# Side-chain replacements in a minibinder against Rpo11

The target is DNA-directed RNA polymerase subunit Rpo11 from Methanocorpusculaceae.

Target sequence: MYKGMKLKIIELEKDKIRVTLEGEGHTIVNALVDEILADPEVDVAKYVIKYQFSDPEVFITMKPGSTKEPLTVMREAAQHMIDRCDALLSCLKN

Starting binder sequence: PSEIEIAIAALEESVKEFSEALAVFTEAIEKGASIGKDFKALFETIKKLDTLMKNFNYLIKLIN

Predicted starting complex, target first:
Amino acid sequence: MYKGMKLKIIELEKDKIRVTLEGEGHTIVNALVDEILADPEVDVAKYVIKYQFSDPEVFITMKPGSTKEPLTVMREAAQHMIDRCDALLSCLKN
Amino acid sequence: PSEIEIAIAALEESVKEFSEALAVFTEAIEKGASIGKDFKALFETIKKLDTLMKNFNYLIKLIN
């Protein structure tokens, strides 16, 4: 049974999303945030701990004029991480 | 099986599980599903990503 993370939505708008993440998995969220920030349509992508011992927050905003939604950017970043894992597996198999 | 072979199998399994969760999330976005369904799918995708990255990091440790 996996009990690593709980997610709570703080803000959701057309051009921004803010969520909190409770539990383990903080390192992976940093990796995802880094991948999200690589998208040129992203304005802000960061992982923030507001207070000592508070749950971290992920905050993503899109640049003015962008029609790409934060959830779409998150999906694309996740696909890029899959592609990197597949590349590693390919090298180890041949 | 060797420890490396076990780690490869674990990563393959986690890639499969993550890919399946991502497909559900992608479908929800494309179909314009309700906010609740979108976040449930996102939550499941992040859970599978966590497992994938743990398995990836472990394999990297073994081959270095």
């Amino acid at each position: 049974m996996y009990k690593g993370m709980k997610l709570k939505i703080i803000e959701l708008e057309k051009d921004k999303i803010r969520v909190t993440l409770e539990g383990e998995g903080h390192t992976i969220v940093n990796a995802l945030v880094d991948e999200i920030l690589a998208d040129p349509e992203v304005d802000v992508a960061k992982y923030v701990i507001k207070y000592q011992f508070s749950d971290p927050e992920v905050f993503i905003t899109m640049k003015p004029g962008s029609t790409k939604e934060p959830l779409t950017v998150m999906r694309e970043a996740a696909q890029h991480m899959i592609d990197r894992c597949d590349a590693l597996l390919s090298c180890l198999k041949n | 099986p060797s420890e490396i072979e076990i780690a490869i199998a674990a990563l393959e399994e986690s890639v499969k599980e993550f890919s399946e969760a991502l497909a559900v999330f992608t479908e929800a976005i494309e179909k314009g599903a309700s906010i609740g369904k979108d976040f449930k799918a996102l939550f499941e995708t992040i859970k599978k990503l966590d497992t994938l990255m743990k398995n990836f990091n472990y394999l990297i440790k073994l081959i270095n």

All structures and outcomes described here are computed predictions, and none has been measured experimentally.

## F43L

Binder residue F43, in helix 2, rests against the target's M5, K6 and L7. The F43L form is predicted to perform far better than the starting design and becomes the incumbent. Leucine keeps the same partners, which suggests that a smaller aliphatic side chain fits this stretch more comfortably than an aromatic ring.

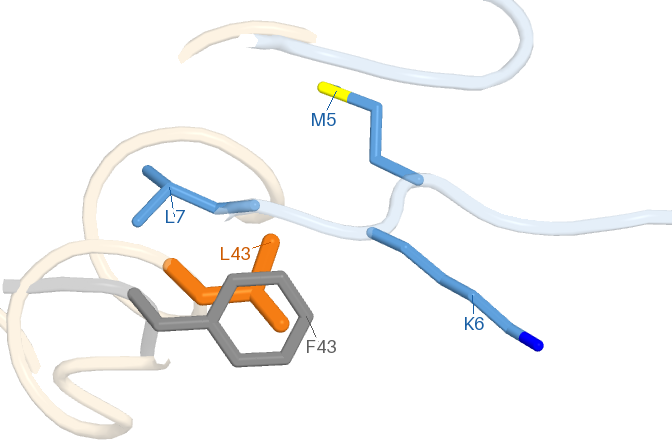
F43L, with the old side chain in gray, the new one in orange and target residues M5, K6 and L7 in blue. The close-ups each come from a single predicted structure, whose polar contacts are dashed; the discussion ignores those that don't recur across predictions.

## M53F

The binder's M53, in helix 2, contacts target I28 and M81. With M53F present, predicted binding appears greatly diminished, so methionine stays. The ring touches target T27 and I28 but loses M81, and binder L49 exchanges target L32 for I28. A rigid ring may fit poorly where flexible methionine can adapt.

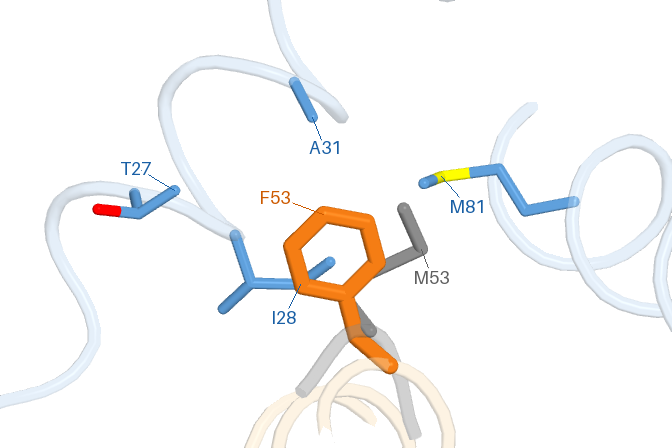
M53F beside target T27, I28, A31 and M81.

## D38I

In binder helix 2, D38 only grazes target L7. If D38I were made, binding would be expected to stay much the same, and the incumbent stands. Isoleucine merely brushes target L71, while binder F39 gains target I17. The position seems too peripheral for added hydrophobicity to matter.

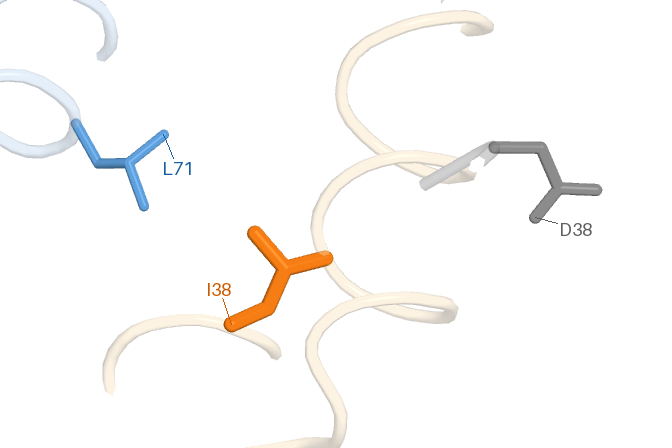
D38I near target L71, with the old binder laid onto the new pose.

## D50N

Binder D50, in helix 2, lies against target I28. The D50N form is predicted to perform worse than the incumbent and is dropped. Asparagine retains that contact and adds a hydrogen bond to the backbone of target G25, so the contacts do not explain the decline.

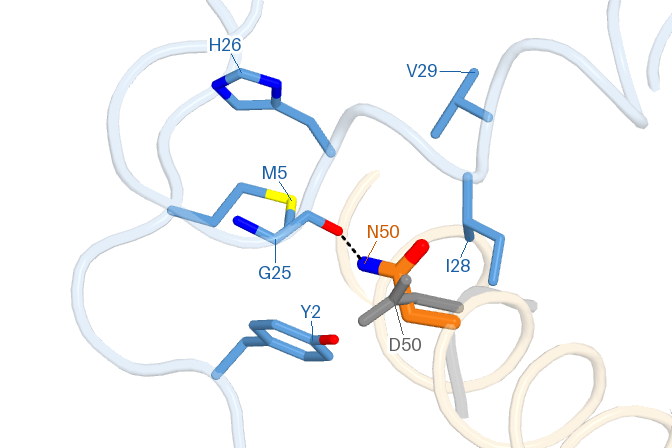
D50N among target Y2, M5, G25, H26, I28 and V29.

## M53V

This trial returns to binder M53 and its target partners, I28 and M81. In the presence of M53V, modelled binding appears diminished, and methionine is kept. Valine makes only glancing contact with target T27 and M81, probably because its short, branched side chain lacks methionine's reach.

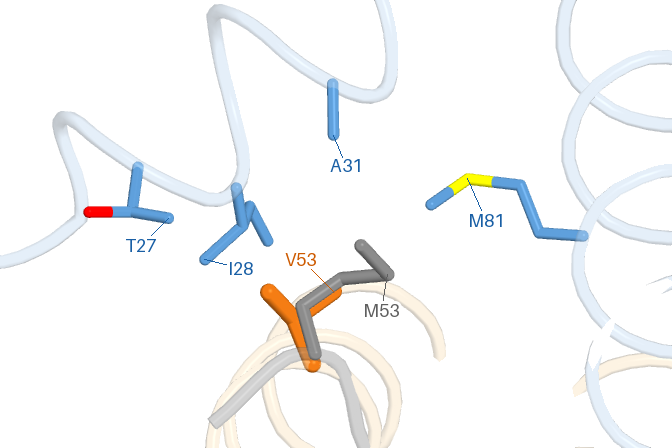
M53V beside target T27, I28, A31 and M81.

## M53F + I60V

Both replacements fall in binder helix 2, where M53 meets target I28 and M81 and I60 skims target L88. If both were made, binding would be expected to suffer severely, so neither is adopted. The binder cannot be placed reliably on the target. M53F was very damaging alone and may account for the result, leaving the effect of I60V unknown.

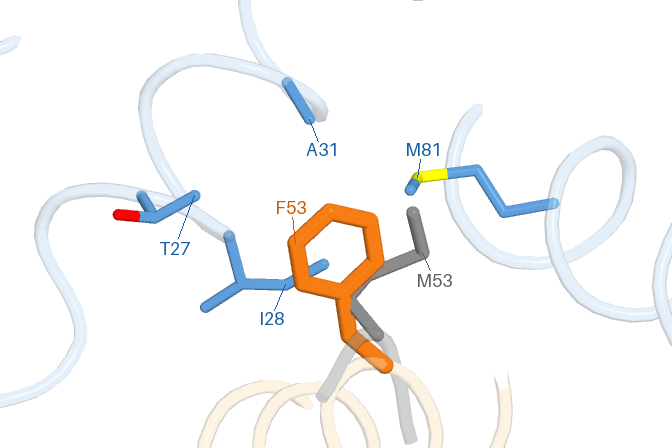
M53F, from the paired replacement, with target T27, I28, A31 and M81.

## I35L

Early in binder helix 2, I35 touches target L12, a strand residue. The I35L form performs worse than the incumbent in the prediction and is set aside. Leucine reaches the same residue, so the contacts offer no clear explanation, although its different branching may alter the fit.

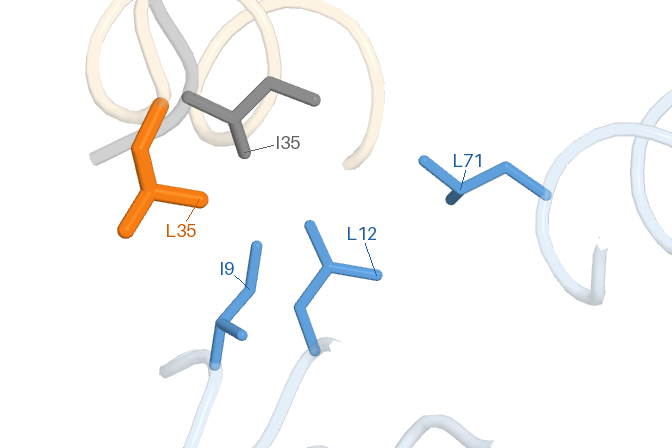
I35L near target I9, L12 and L71.

## E12D + I29K

In binder helix 1, E12 lies against target L89 and forms a salt bridge with target K93, while I29 contacts target L71 and R75. With E12D + I29K, computed binding appears sharply diminished, and the incumbent remains. No dependable bound arrangement emerges. The shorter aspartate might strain the salt bridge, and lysine might be repelled by target R75, but this trial cannot separate the two.

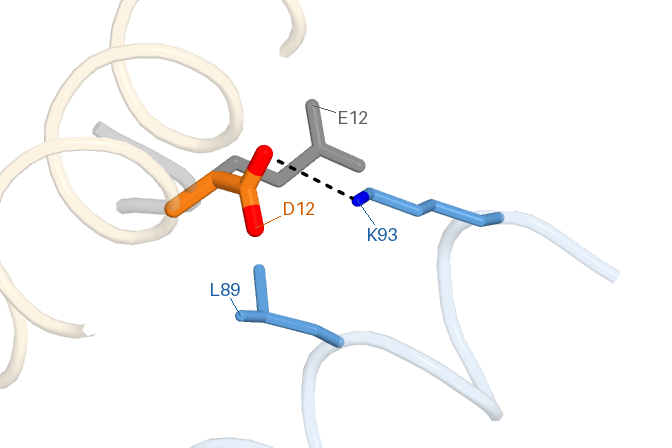
E12D beside target L89 and K93.

## K47H + K54H

In binder helix 2, K47 touches target M5, whereas K54 has no persistent partner. If K47H + K54H were made, binding would be predicted to be badly compromised, so both lysines stay. H47 keeps target M5 and hydrogen-bonds to target E24, H54 remains unengaged, and binder F39 gains target L7, I17 and V19. These contacts do not explain the loss. Removing positive charge near the acidic target E24 may contribute, though neither replacement is tested alone.

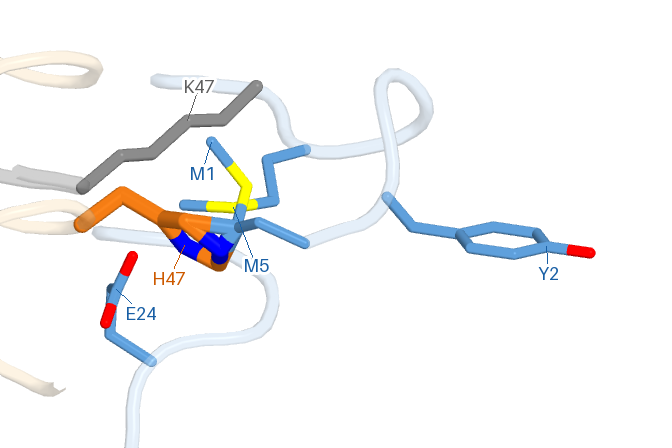
K47H with target M1, Y2, M5 and E24.

## I46V + K47Q

The binder's helix 2 neighbours I46 and K47 both lean on target M5. The I46V + K47Q form is predicted to perform worse than the incumbent and is not retained. Valine still touches that methionine, while glutamine hydrogen-bonds to its backbone. Reduced hydrophobic bulk, lost positive charge or both could be responsible.

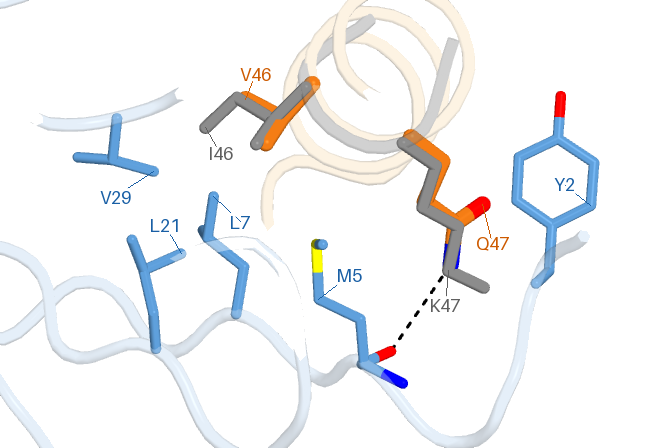
I46V + K47Q among target Y2, M5, L7, L21 and V29.

## D38I + F56R

In binder helix 2, D38 grazes target L7, and F56 covers target C85 and L88. In the presence of D38I + F56R, predicted binding appears enhanced, and both join F43L in the incumbent. I38 brushes target L71, R56 keeps only target C85, and binder F39 gains target L7 and I17. Because D38I alone was neutral, the gain probably comes from F56R or from the combination. Arginine may suit a partly exposed site, laying its aliphatic stem against the target while its charge stays solvated.

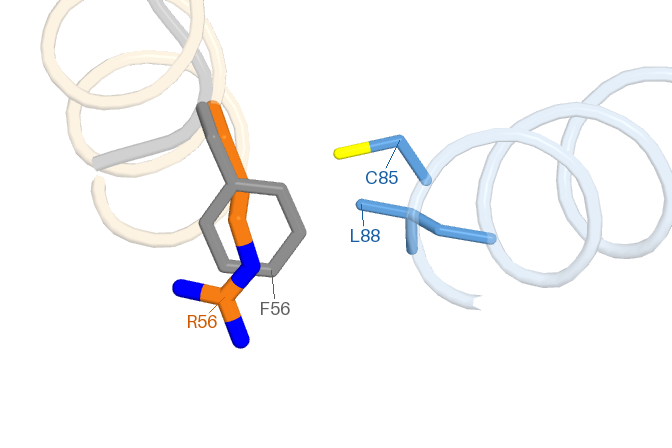
F56R beside target C85 and L88.

## E12Y

Binder E12, in helix 1, contacts target L89 and pairs with the charge of target K93. If E12Y were made, binding would be expected to be heavily compromised, so glutamate is retained. The modelled placement is too uncertain to assign new contacts. Tyrosine cannot form the salt bridge, and together with the trial containing E12D, this suggests that both charge and reach may matter here.

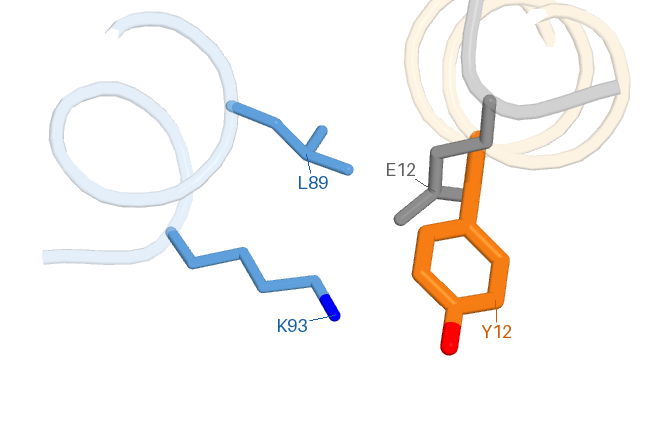
E12Y beside target L89 and K93.

## F25N

The ring of binder F25, in helix 1, sits against target L71 and R75. The F25N form is predicted to perform far worse than the incumbent and is discarded. Asparagine loses target L71 and scarcely reaches R75, and binder K47 parts from target M5. A small polar amide probably cannot replace the ring's broad nonpolar surface.

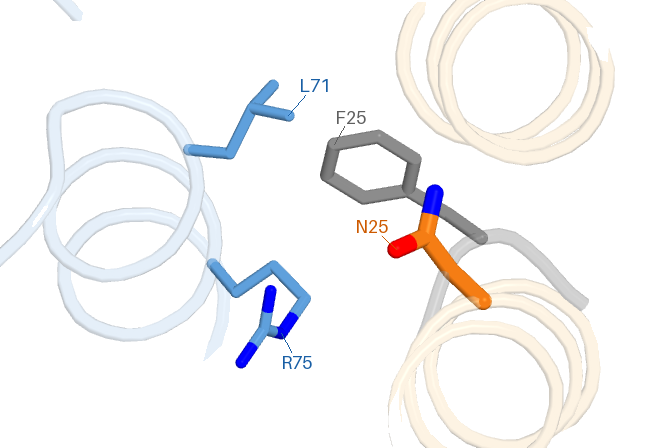
F25N beside target L71 and R75.

## D50K

In the incumbent's helix 2, D50 now hydrogen-bonds to target Y2 as well as touching target I28. With D50K, modelled binding appears greatly enhanced, and the replacement is carried forward. Lysine gives up target Y2, keeps I28 and forms a salt bridge with E24 in a target loop. Elsewhere, binder I46 gains target L7 and L21 and binder V15 gains target C85, while binder F39 and I60 lose target L7 and L88, respectively. A long, positive side chain probably complements the nearby acid as neither aspartate nor asparagine can.

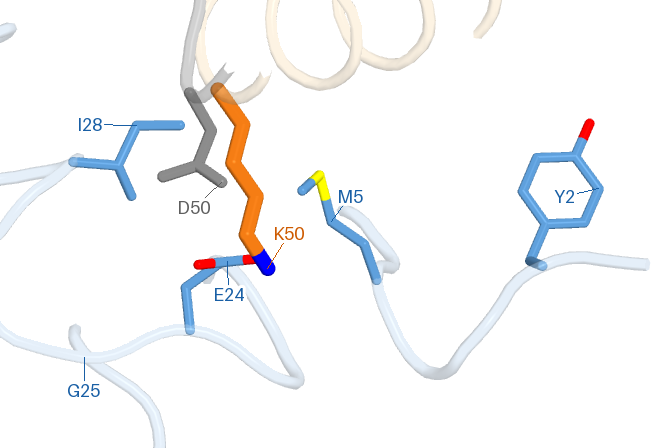
D50K among target Y2, M5, E24, G25 and I28.

## F18I + L49F

Binder F18, in helix 1, contacts target A78 and I82, and binder L49, in helix 2, meets target M81. If F18I + L49F were made, predicted binding would be essentially untouched, so the incumbent stands. I18 keeps only target I82, whereas F49 spreads across target I28, A31, L32, E35, A78 and M81. Binder I46 loses target L7 and I28. Gains and losses may cancel, or each replacement may matter little.

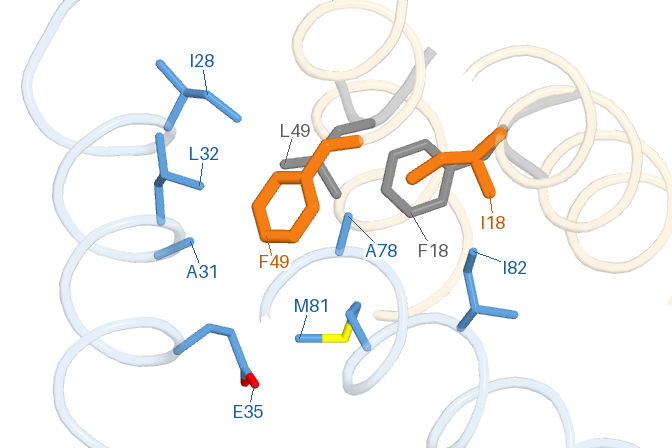
F18I + L49F with target I28, A31, L32, E35, A78, M81 and I82.

## F39E

Binder F39, in helix 2, nestles among target I9, L12, I17 and L71. The F39E form is predicted to perform on a par with the incumbent and is not adopted. Glutamate lies along target L7, K8 and I9, hydrogen-bonding to the backbone of the last. That bond may offset lost hydrophobic contacts, including the one between binder I35 and target L12.

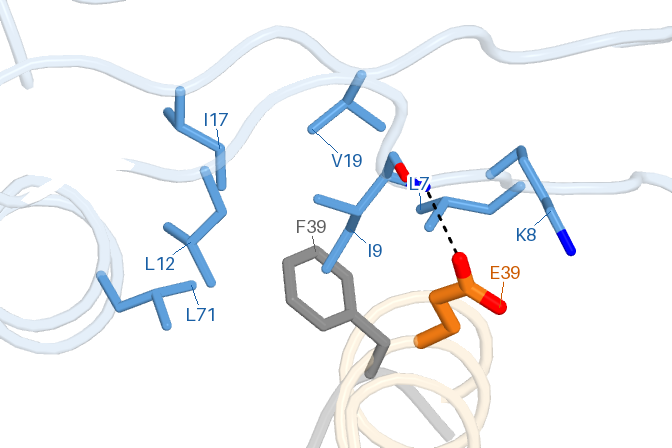
F39E with target L7, K8, I9, L12, I17, V19 and L71.

## D38I + F43L + D50K + F56R in the whole complex

The best design overall carries D38I + F43L + D50K + F56R. It is predicted to bind far better than the start, with a confidently modelled interface.

Final binder sequence: PSEIEIAIAALEESVKEFSEALAVFTEAIEKGASIGKIFKALLETIKKLKTLMKNRNYLIKLIN

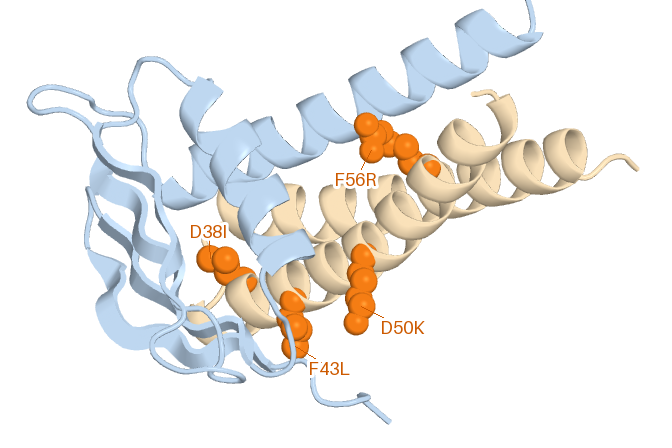
The final complex, with the target in pale blue, the binder in pale orange and side chains that differ from the start as orange spheres.

The predictions favor a largely hydrophobic face across both binder helices, supported by complementary charges. In helix 1, I8, L11, V15, F18, L22, F25 and I29 follow the target's helical surface from L92 to L71. The clearest preferences there are a large nonpolar side chain at binder position 25 and glutamate at position 12, opposite target K93.

In binder helix 2, they favor isoleucine at 35, leucine at 43 against target M5, K6 and L7, lysine at 50 opposite target E24, and flexible methionine at 53 beside target I28. Paired replacements give more tentative support to binder I46, K47 and R56, although R56 has no steady target contact in the final complex. Binder positions 38 and 39 tolerate either an acidic or a hydrophobic residue.

The predictions argue against aromatic rings at binder positions 12, 43 and 53, a short branched residue at 53, and asparagine at 25 or 50. They also caution against judging a replacement by its added contacts alone, since several variants gain a hydrogen bond and still fare worse.